Biochemist: The target is a bacterial YjzC family protein, possibly a single domain of it: MTTATTVGARRKTGETCPVSGRWRFDGYLDGSSSPPPRPEEKEIPLSKGETFPPIRSSGKACWWKLVQRI

The starting binder is a nanobody, numbered sequentially along its chain: EVQLVESGGGLVQAGGSLRLFCAASGFTISNYAMAWLRQAPGKRREWVAYISHVGYINYADSVRDRFTISRDNAKNTVSLQMNSLKPEDTAIYFCAAADPDPYGYIGDEGDADHWGQGTQVTVSS

Computed backbone of the complex, before any changes:
Amino acid sequence: MTTATTVGARRKTGETCPVSGRWRFDGYLDGSSSPPPRPEEKEIPLSKGETFPPIRSSGKACWWKLVQRI
Amino acid sequence: EVQLVESGGGLVQAGGSLRLFCAASGFTISNYAMAWLRQAPGKRREWVAYISHVGYINYADSVRDRFTISRDNAKNTVSLQMNSLKPEDTAIYFCAAADPDPYGYIGDEGDADHWGQGTQVTVSS
């Protein structure tokens, strides 16, 4: 059975983080590009079991993409 | 003195409802994102509901459609209506305020600027 979370996997705000890693902003759920996240918001470290947050400055829900496992 | 104070916690049967309140003093919430987080015994704190300073609302999937966050900037309060409660909702619930001009992200214990002391919610089966 492969439930493996690999680099490139996407999760959205509100879901539970499946693997500790660095997760990169990959677009707002509403499809907009505005407002752009601040540079420091574009990639976050998130631990397995944490809940994916929205972008802090905008408060908007977004996709997060796994870029590196920790 | 800057303070967030939670209230409304208690013991409730599964399927029941509770409404939590958070009152801010010493600062105004109007320019802050407000969040509710919870911590179950032996678990890390996790955010469950978030309302931005301009009204965008986010929920953790585990509470979506059951919990409703709202803010009242004029009264300097935020509330959490919790419906269809389950035993797994048992936790200490914390109110938090975060400046939207961020370092970091709004995570479990992360980067919030002000925290309350928490109110216990216990859901019996």

Where does it sit?

Structural biologist: On strands and loops around target Thr13 to Glu15 and Ile44 to Lys60, using both its framework and its CDR2 and CDR3 loops. All structures and binding effects here are predictions, not experimental findings.

Biochemist: What does the first round, Tyr103Pro in CDR3, do?

Structural biologist: Computed binding holds level, so the start remains the current lead. Position 103 loses its backbone hydrogen bond to target Arg56, and binder Tyr105 loses its bond to target Pro45 and its contact with Pro53. New salt bridges to target Glu50 and Lys12 may compensate.

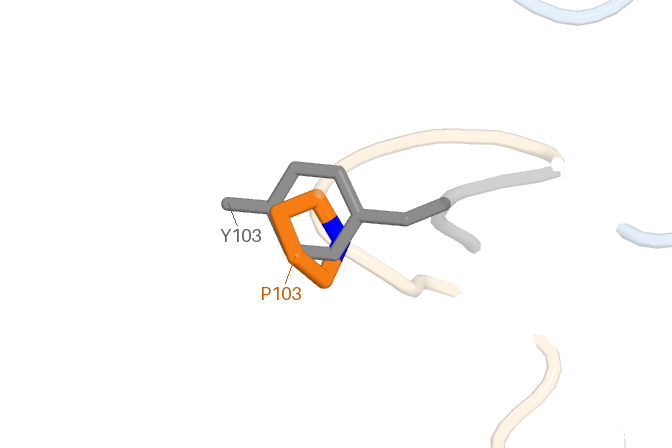
Tyr103Pro, with the old side chain gray and the new orange; target residues, blue in other close-ups, are too distant to appear. The close-ups each come from a single predicted structure, whose polar contacts are dashed; a bond that most other predictions lack is treated as absent in the text.

Biochemist: And Tyr59Asn, in CDR2?

Structural biologist: Computed binding goes down. The tyrosine only grazes target Gly14, and the variant cannot be placed reliably on the target, so contacts don't explain the loss.

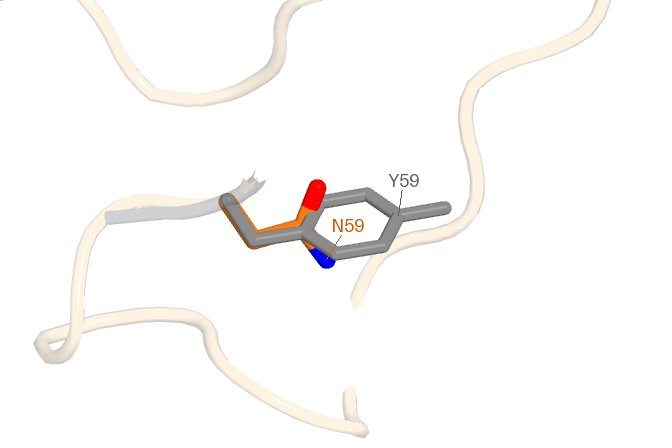
Tyr59Asn, with no target residue near enough to draw.

Biochemist: What about Asp111Gly, in CDR3?

Structural biologist: Computed binding goes up, making this the current lead. Both residues hydrogen-bond to target Arg56 through the binder's backbone, so that bond needs no carboxylate. Glycine may let the loop settle more comfortably, although binder Pro100 loses contact with target Ser57.

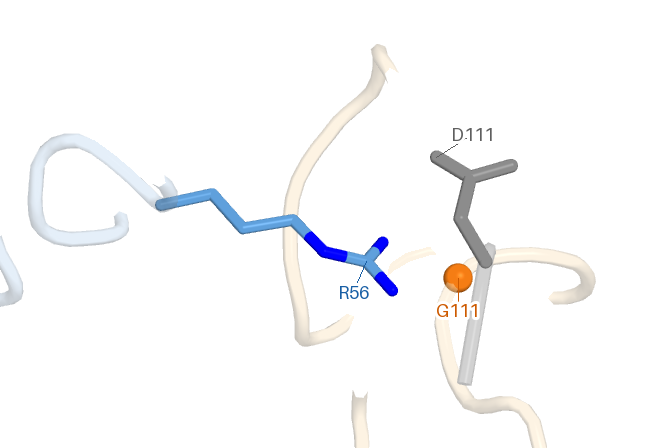
Asp111Gly beside target Arg56.

Biochemist: How does Tyr105Phe, in the same loop, fare?

Structural biologist: It lowers computed binding. The tyrosine lies against target Ile44, Leu46 and Pro53 and hydrogen-bonds to the Pro45 backbone. Phenylalanine merely brushes target Arg56, and binder Trp47 loses contact with target Pro54. The missing hydroxyl probably helps seat the ring in that hydrophobic patch.

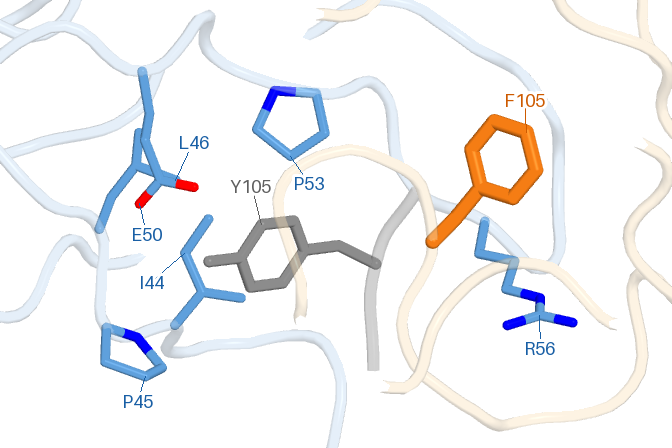
Tyr105Phe with target Ile44, Pro45, Leu46, Pro53 and Arg56.

Biochemist: And Tyr105Gln?

Structural biologist: Computed binding goes down here too. No dependable pose emerges to compare with tyrosine's packing and hydrogen bond. Glutamine is polar but has no ring, so the two substitutions together suggest this position needs both features.

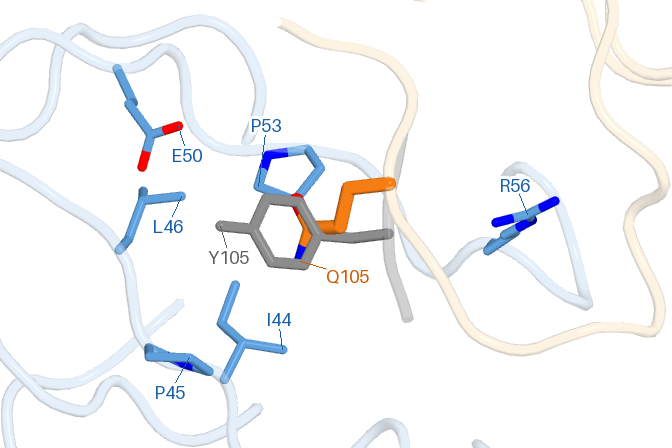
Tyr105Gln with target Ile44, Pro45, Leu46 and Pro53.

Biochemist: What comes of Tyr50Leu/Asp108Gly?

Structural biologist: Computed binding goes up sharply, and both edits join the current lead. In CDR2, Tyr50 rests against target Pro54 and Gly59, while leucine keeps only the proline, a suitable nonpolar partner. Position 108 in CDR3 has no lasting contact either way. Removing its charge might ease repulsion from target Glu50, nearby in the starting design, but neither edit can be credited alone.

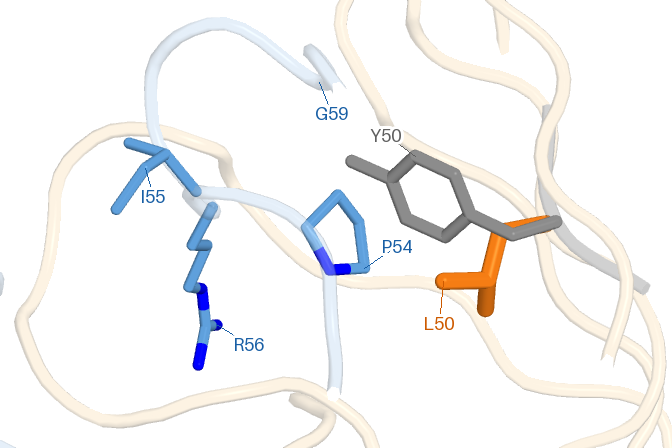
Tyr50Leu with target Pro54, Ile55, Arg56 and Gly59.

Biochemist: And Ala98Leu/Gly107Asn, in CDR3?

Structural biologist: Computed binding is about the same, so neither is kept. Either residue at 98 only skims target Arg56. Gly107 grazes target Glu50, whereas asparagine hydrogen-bonds to the target's Thr51 backbone. Packing increases elsewhere, but binder Asp113 loses its salt bridge to target Arg56, perhaps cancelling the gains.

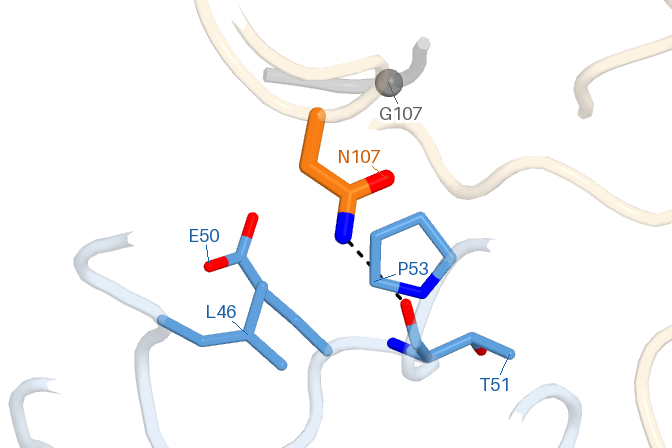
Gly107Asn with target Leu46, Glu50, Thr51 and Pro53.

Biochemist: What does Pro102Glu/Gly104Trp do in that loop?

Structural biologist: It leaves computed binding essentially unchanged, and the current lead stands. Pro102 has no stable partner, and glutamate scarcely reaches target Arg38 and Arg56, forming no salt bridge. Tryptophan lies against target Arg56, which glycine only brushes, yet the pair brings no net benefit.

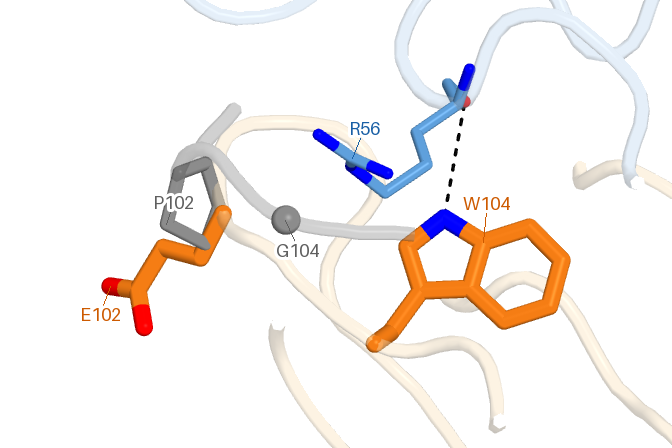
Pro102Glu/Gly104Trp beside target Arg56.

Biochemist: How about Asn58Ser/Tyr103Asn?

Structural biologist: Computed binding falls steeply. In CDR2, Asn58 sits against target Thr13 and Pro54 and hydrogen-bonds to the Gly59 backbone; the shorter serine hardly reaches them. Position 103 trades a faint contact with target Arg56 for packing against Glu40. Losing the amide at 58 is a plausible cause, though this round cannot separate the edits.

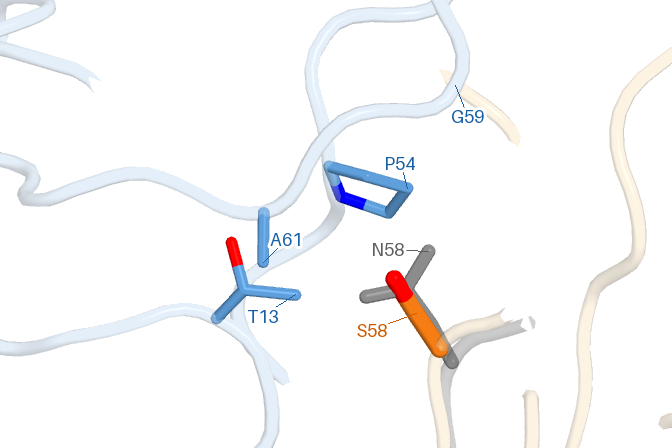
Asn58Ser with target Thr13, Pro54, Gly59 and Ala61.

Biochemist: And Pro102Ser, in CDR3?

Structural biologist: Computed binding goes up by a large margin, and the edit enters the current lead. Where proline has no lasting contact, serine's backbone hydrogen-bonds to target Arg38 and Arg56. A small, less constrained residue may let the main chain turn toward both arginines. Removing proline may not suffice, since the earlier pair containing Glu102 gives no gain.

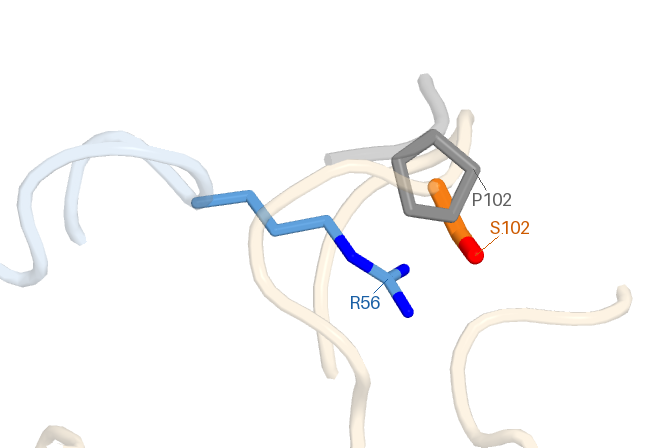
Pro102Ser beside target Arg56.

Biochemist: What about its neighbour, Asp101Ser?

Structural biologist: Computed binding hardly moves, and aspartate stays. Both residues only graze target Arg38, so the negative charge appears to contribute little in the current lead.

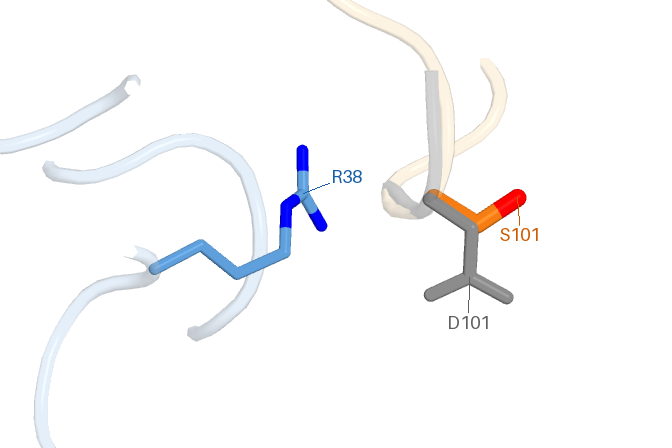
Asp101Ser beside target Arg38.

Biochemist: What happens with Asn58Leu?

Structural biologist: Computed binding drops sharply. Leucine keeps the contact with target Pro54 but loses Thr13 and the hydrogen bond to the Gly59 backbone. Binder Tyr56 also leaves Gly59, and new framework bonds to target Ser47 and Thr51 don't make up for it. Together with the serine variant, this suggests the position needs both asparagine's reach and its polarity.

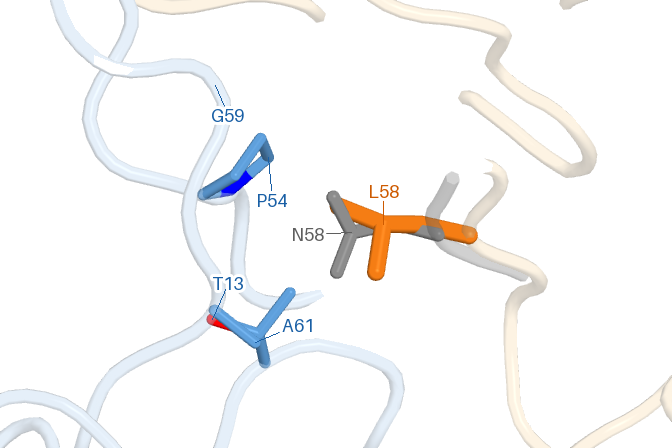
Asn58Leu with target Thr13, Pro54, Gly59 and Ala61.

Biochemist: And Pro100Trp, in CDR3?

Structural biologist: That sends computed binding a long way down. Both residues lie against target Ser57, but only with proline does the backbone hydrogen-bond to target Arg38. Its rigid ring may hold the loop in the shape that bond requires.

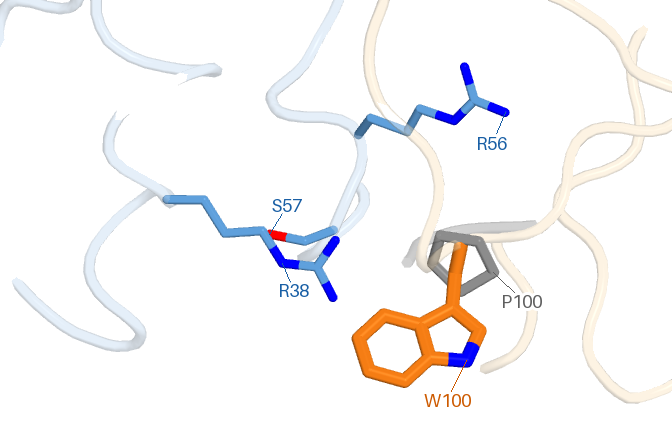
Pro100Trp with target Arg38, Arg56 and Ser57.

Biochemist: How does Ser52Leu, in CDR2, fare?

Structural biologist: Computed binding goes down heavily. Leucine presses against target Ser58 and Gly59, which serine only skims. Meanwhile binder Asn58 loses target Thr13, and binder Pro100 loses target Ser57. The added bulk probably displaces this target loop from its other partners.

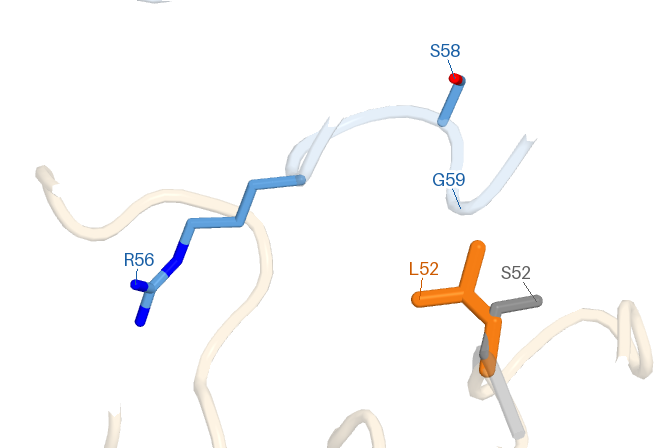
Ser52Leu with target Arg56, Ser58 and Gly59.

Biochemist: What about Tyr103Phe?

Structural biologist: Computed binding holds steady, and tyrosine is retained. Either ring rests against target Glu40, and the backbone bond to target Arg56 persists. Unlike at binder position 105, the hydroxyl seems dispensable.

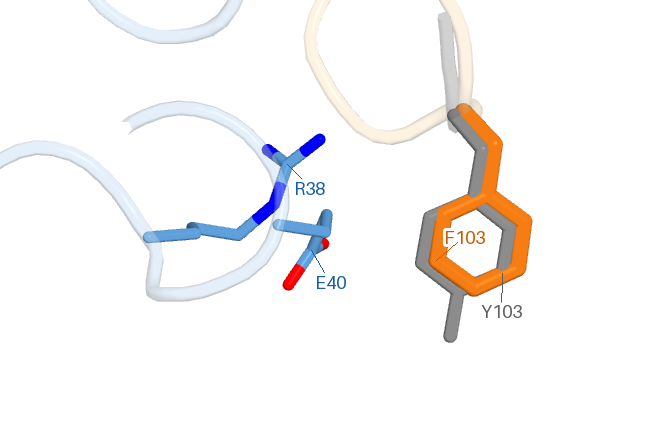
Tyr103Phe with target Arg38 and Glu40.

Biochemist: And Ser102Tyr/Ile106Leu, in CDR3?

Structural biologist: Computed binding goes down. Position 102 keeps its backbone bond to target Arg56 but loses the one to Arg38. Ile106 only brushes target Pro53, whereas both new side chains lean on Arg56. Binder Tyr105 also loses a hydrogen bond to target Glu50. Crowding may distort the loop, with either edit possibly responsible.

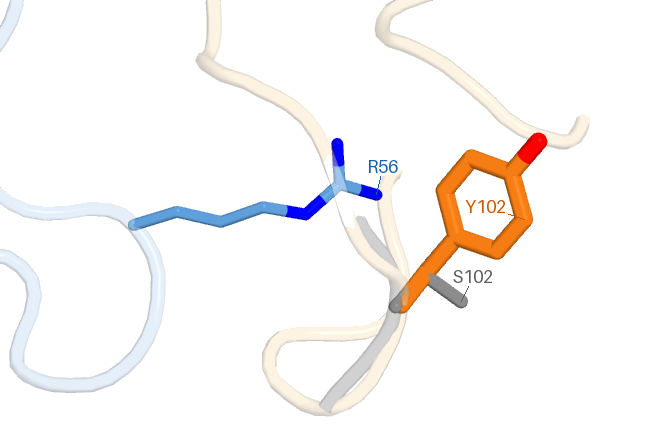
Ser102Tyr beside target Arg56.

Biochemist: What comes of Tyr59Trp/Gly104Leu?

Structural biologist: A large fall in computed binding. Position 59 still only grazes target Gly14. At 104, a faint contact with target Arg56 gives way to leucine against the charged Glu40, and binder Tyr105 loses its bond to target Glu50. These shifts don't reveal which edit costs more.

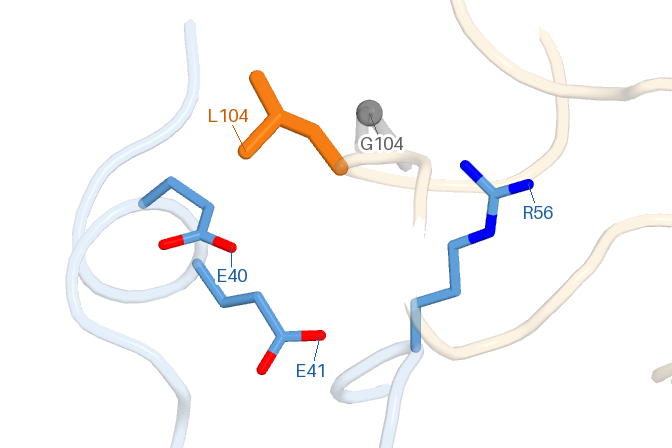
Gly104Leu with target Glu40, Glu41 and Arg56.

Biochemist: How about Tyr56Phe, in CDR2?

Structural biologist: Computed binding stays much the same, so the edit is left out. The ring loses target Gly59 but still lies against Lys60, a contact that apparently needs no hydroxyl.

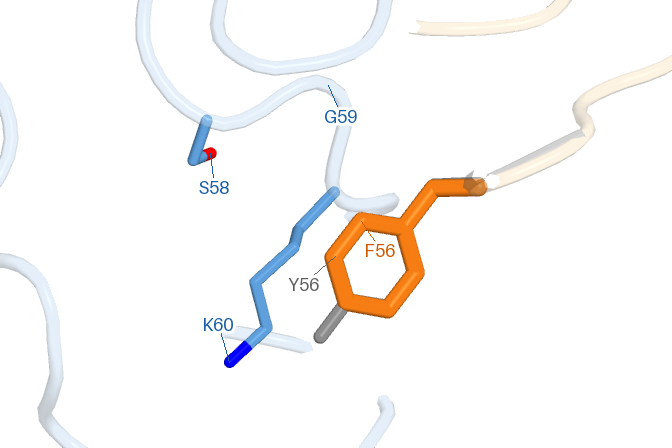
Tyr56Phe with target Ser58, Gly59 and Lys60.

Biochemist: And Asp99Ser, in CDR3?

Structural biologist: There is no appreciable change in computed binding, and aspartate remains. The hydrogen bond to target Arg56 comes from the binder's backbone, which serine supplies too.

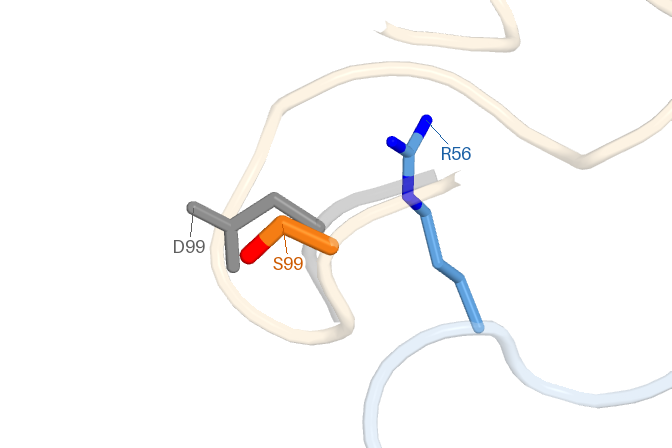
Asp99Ser beside target Arg56.

Biochemist: Which design ranks highest overall?

Structural biologist: The one carrying Tyr50Leu/Pro102Ser/Asp108Gly/Asp111Gly, with computed binding far above the start and a confidently predicted interface: EVQLVESGGGLVQAGGSLRLFCAASGFTISNYAMAWLRQAPGKRREWVALISHVGYINYADSVRDRFTISRDNAKNTVSLQMNSLKPEDTAIYFCAAADPDSYGYIGGEGGADHWGQGTQVTVSS

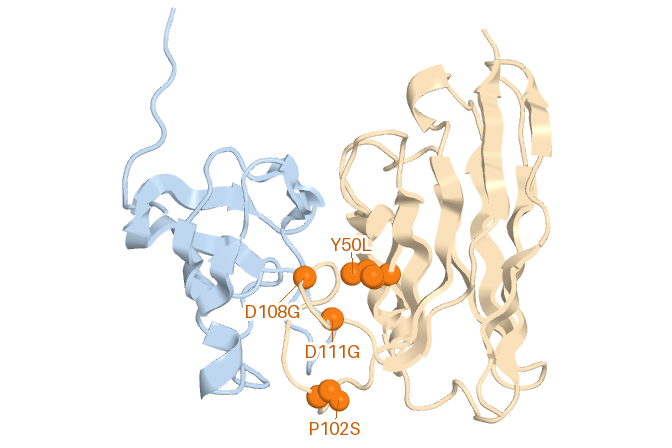
The final complex, with the target pale blue, the binder pale orange and side chains differing from the start as orange spheres.

Biochemist: So what does this target want from a binder?

Structural biologist: The predictions favor a CDR3 that offers its backbone to the target's arginines. Binder positions 99, 102, 103 and 111 bond to Arg56, which also forms a salt bridge with binder Asp113, while positions 100 and 102 bond to Arg38. That arrangement does best with proline at 100, serine at 102 and glycine at 111.

They also favor binder Tyr105, with both ring and hydroxyl, on the target's hydrophobic patch, and binder Asn58 reaching the target's Gly59 backbone. Binder Leu50 and Gly108 are favored as a pair. In the framework, Trp47 covers target Thr13, Gly14 and Thr51 to Pro53, and Asp61 pairs backbones with target Gly14, though no round varies either.

Avoid bulk at binder position 52, tryptophan at 100 and leucine at 58, and be wary of replacing Tyr59 despite its slight contact. The hydroxyls at 56 and 103 and the charges at 99 and 101 each look optional, and extra packing alone does not reliably raise computed binding.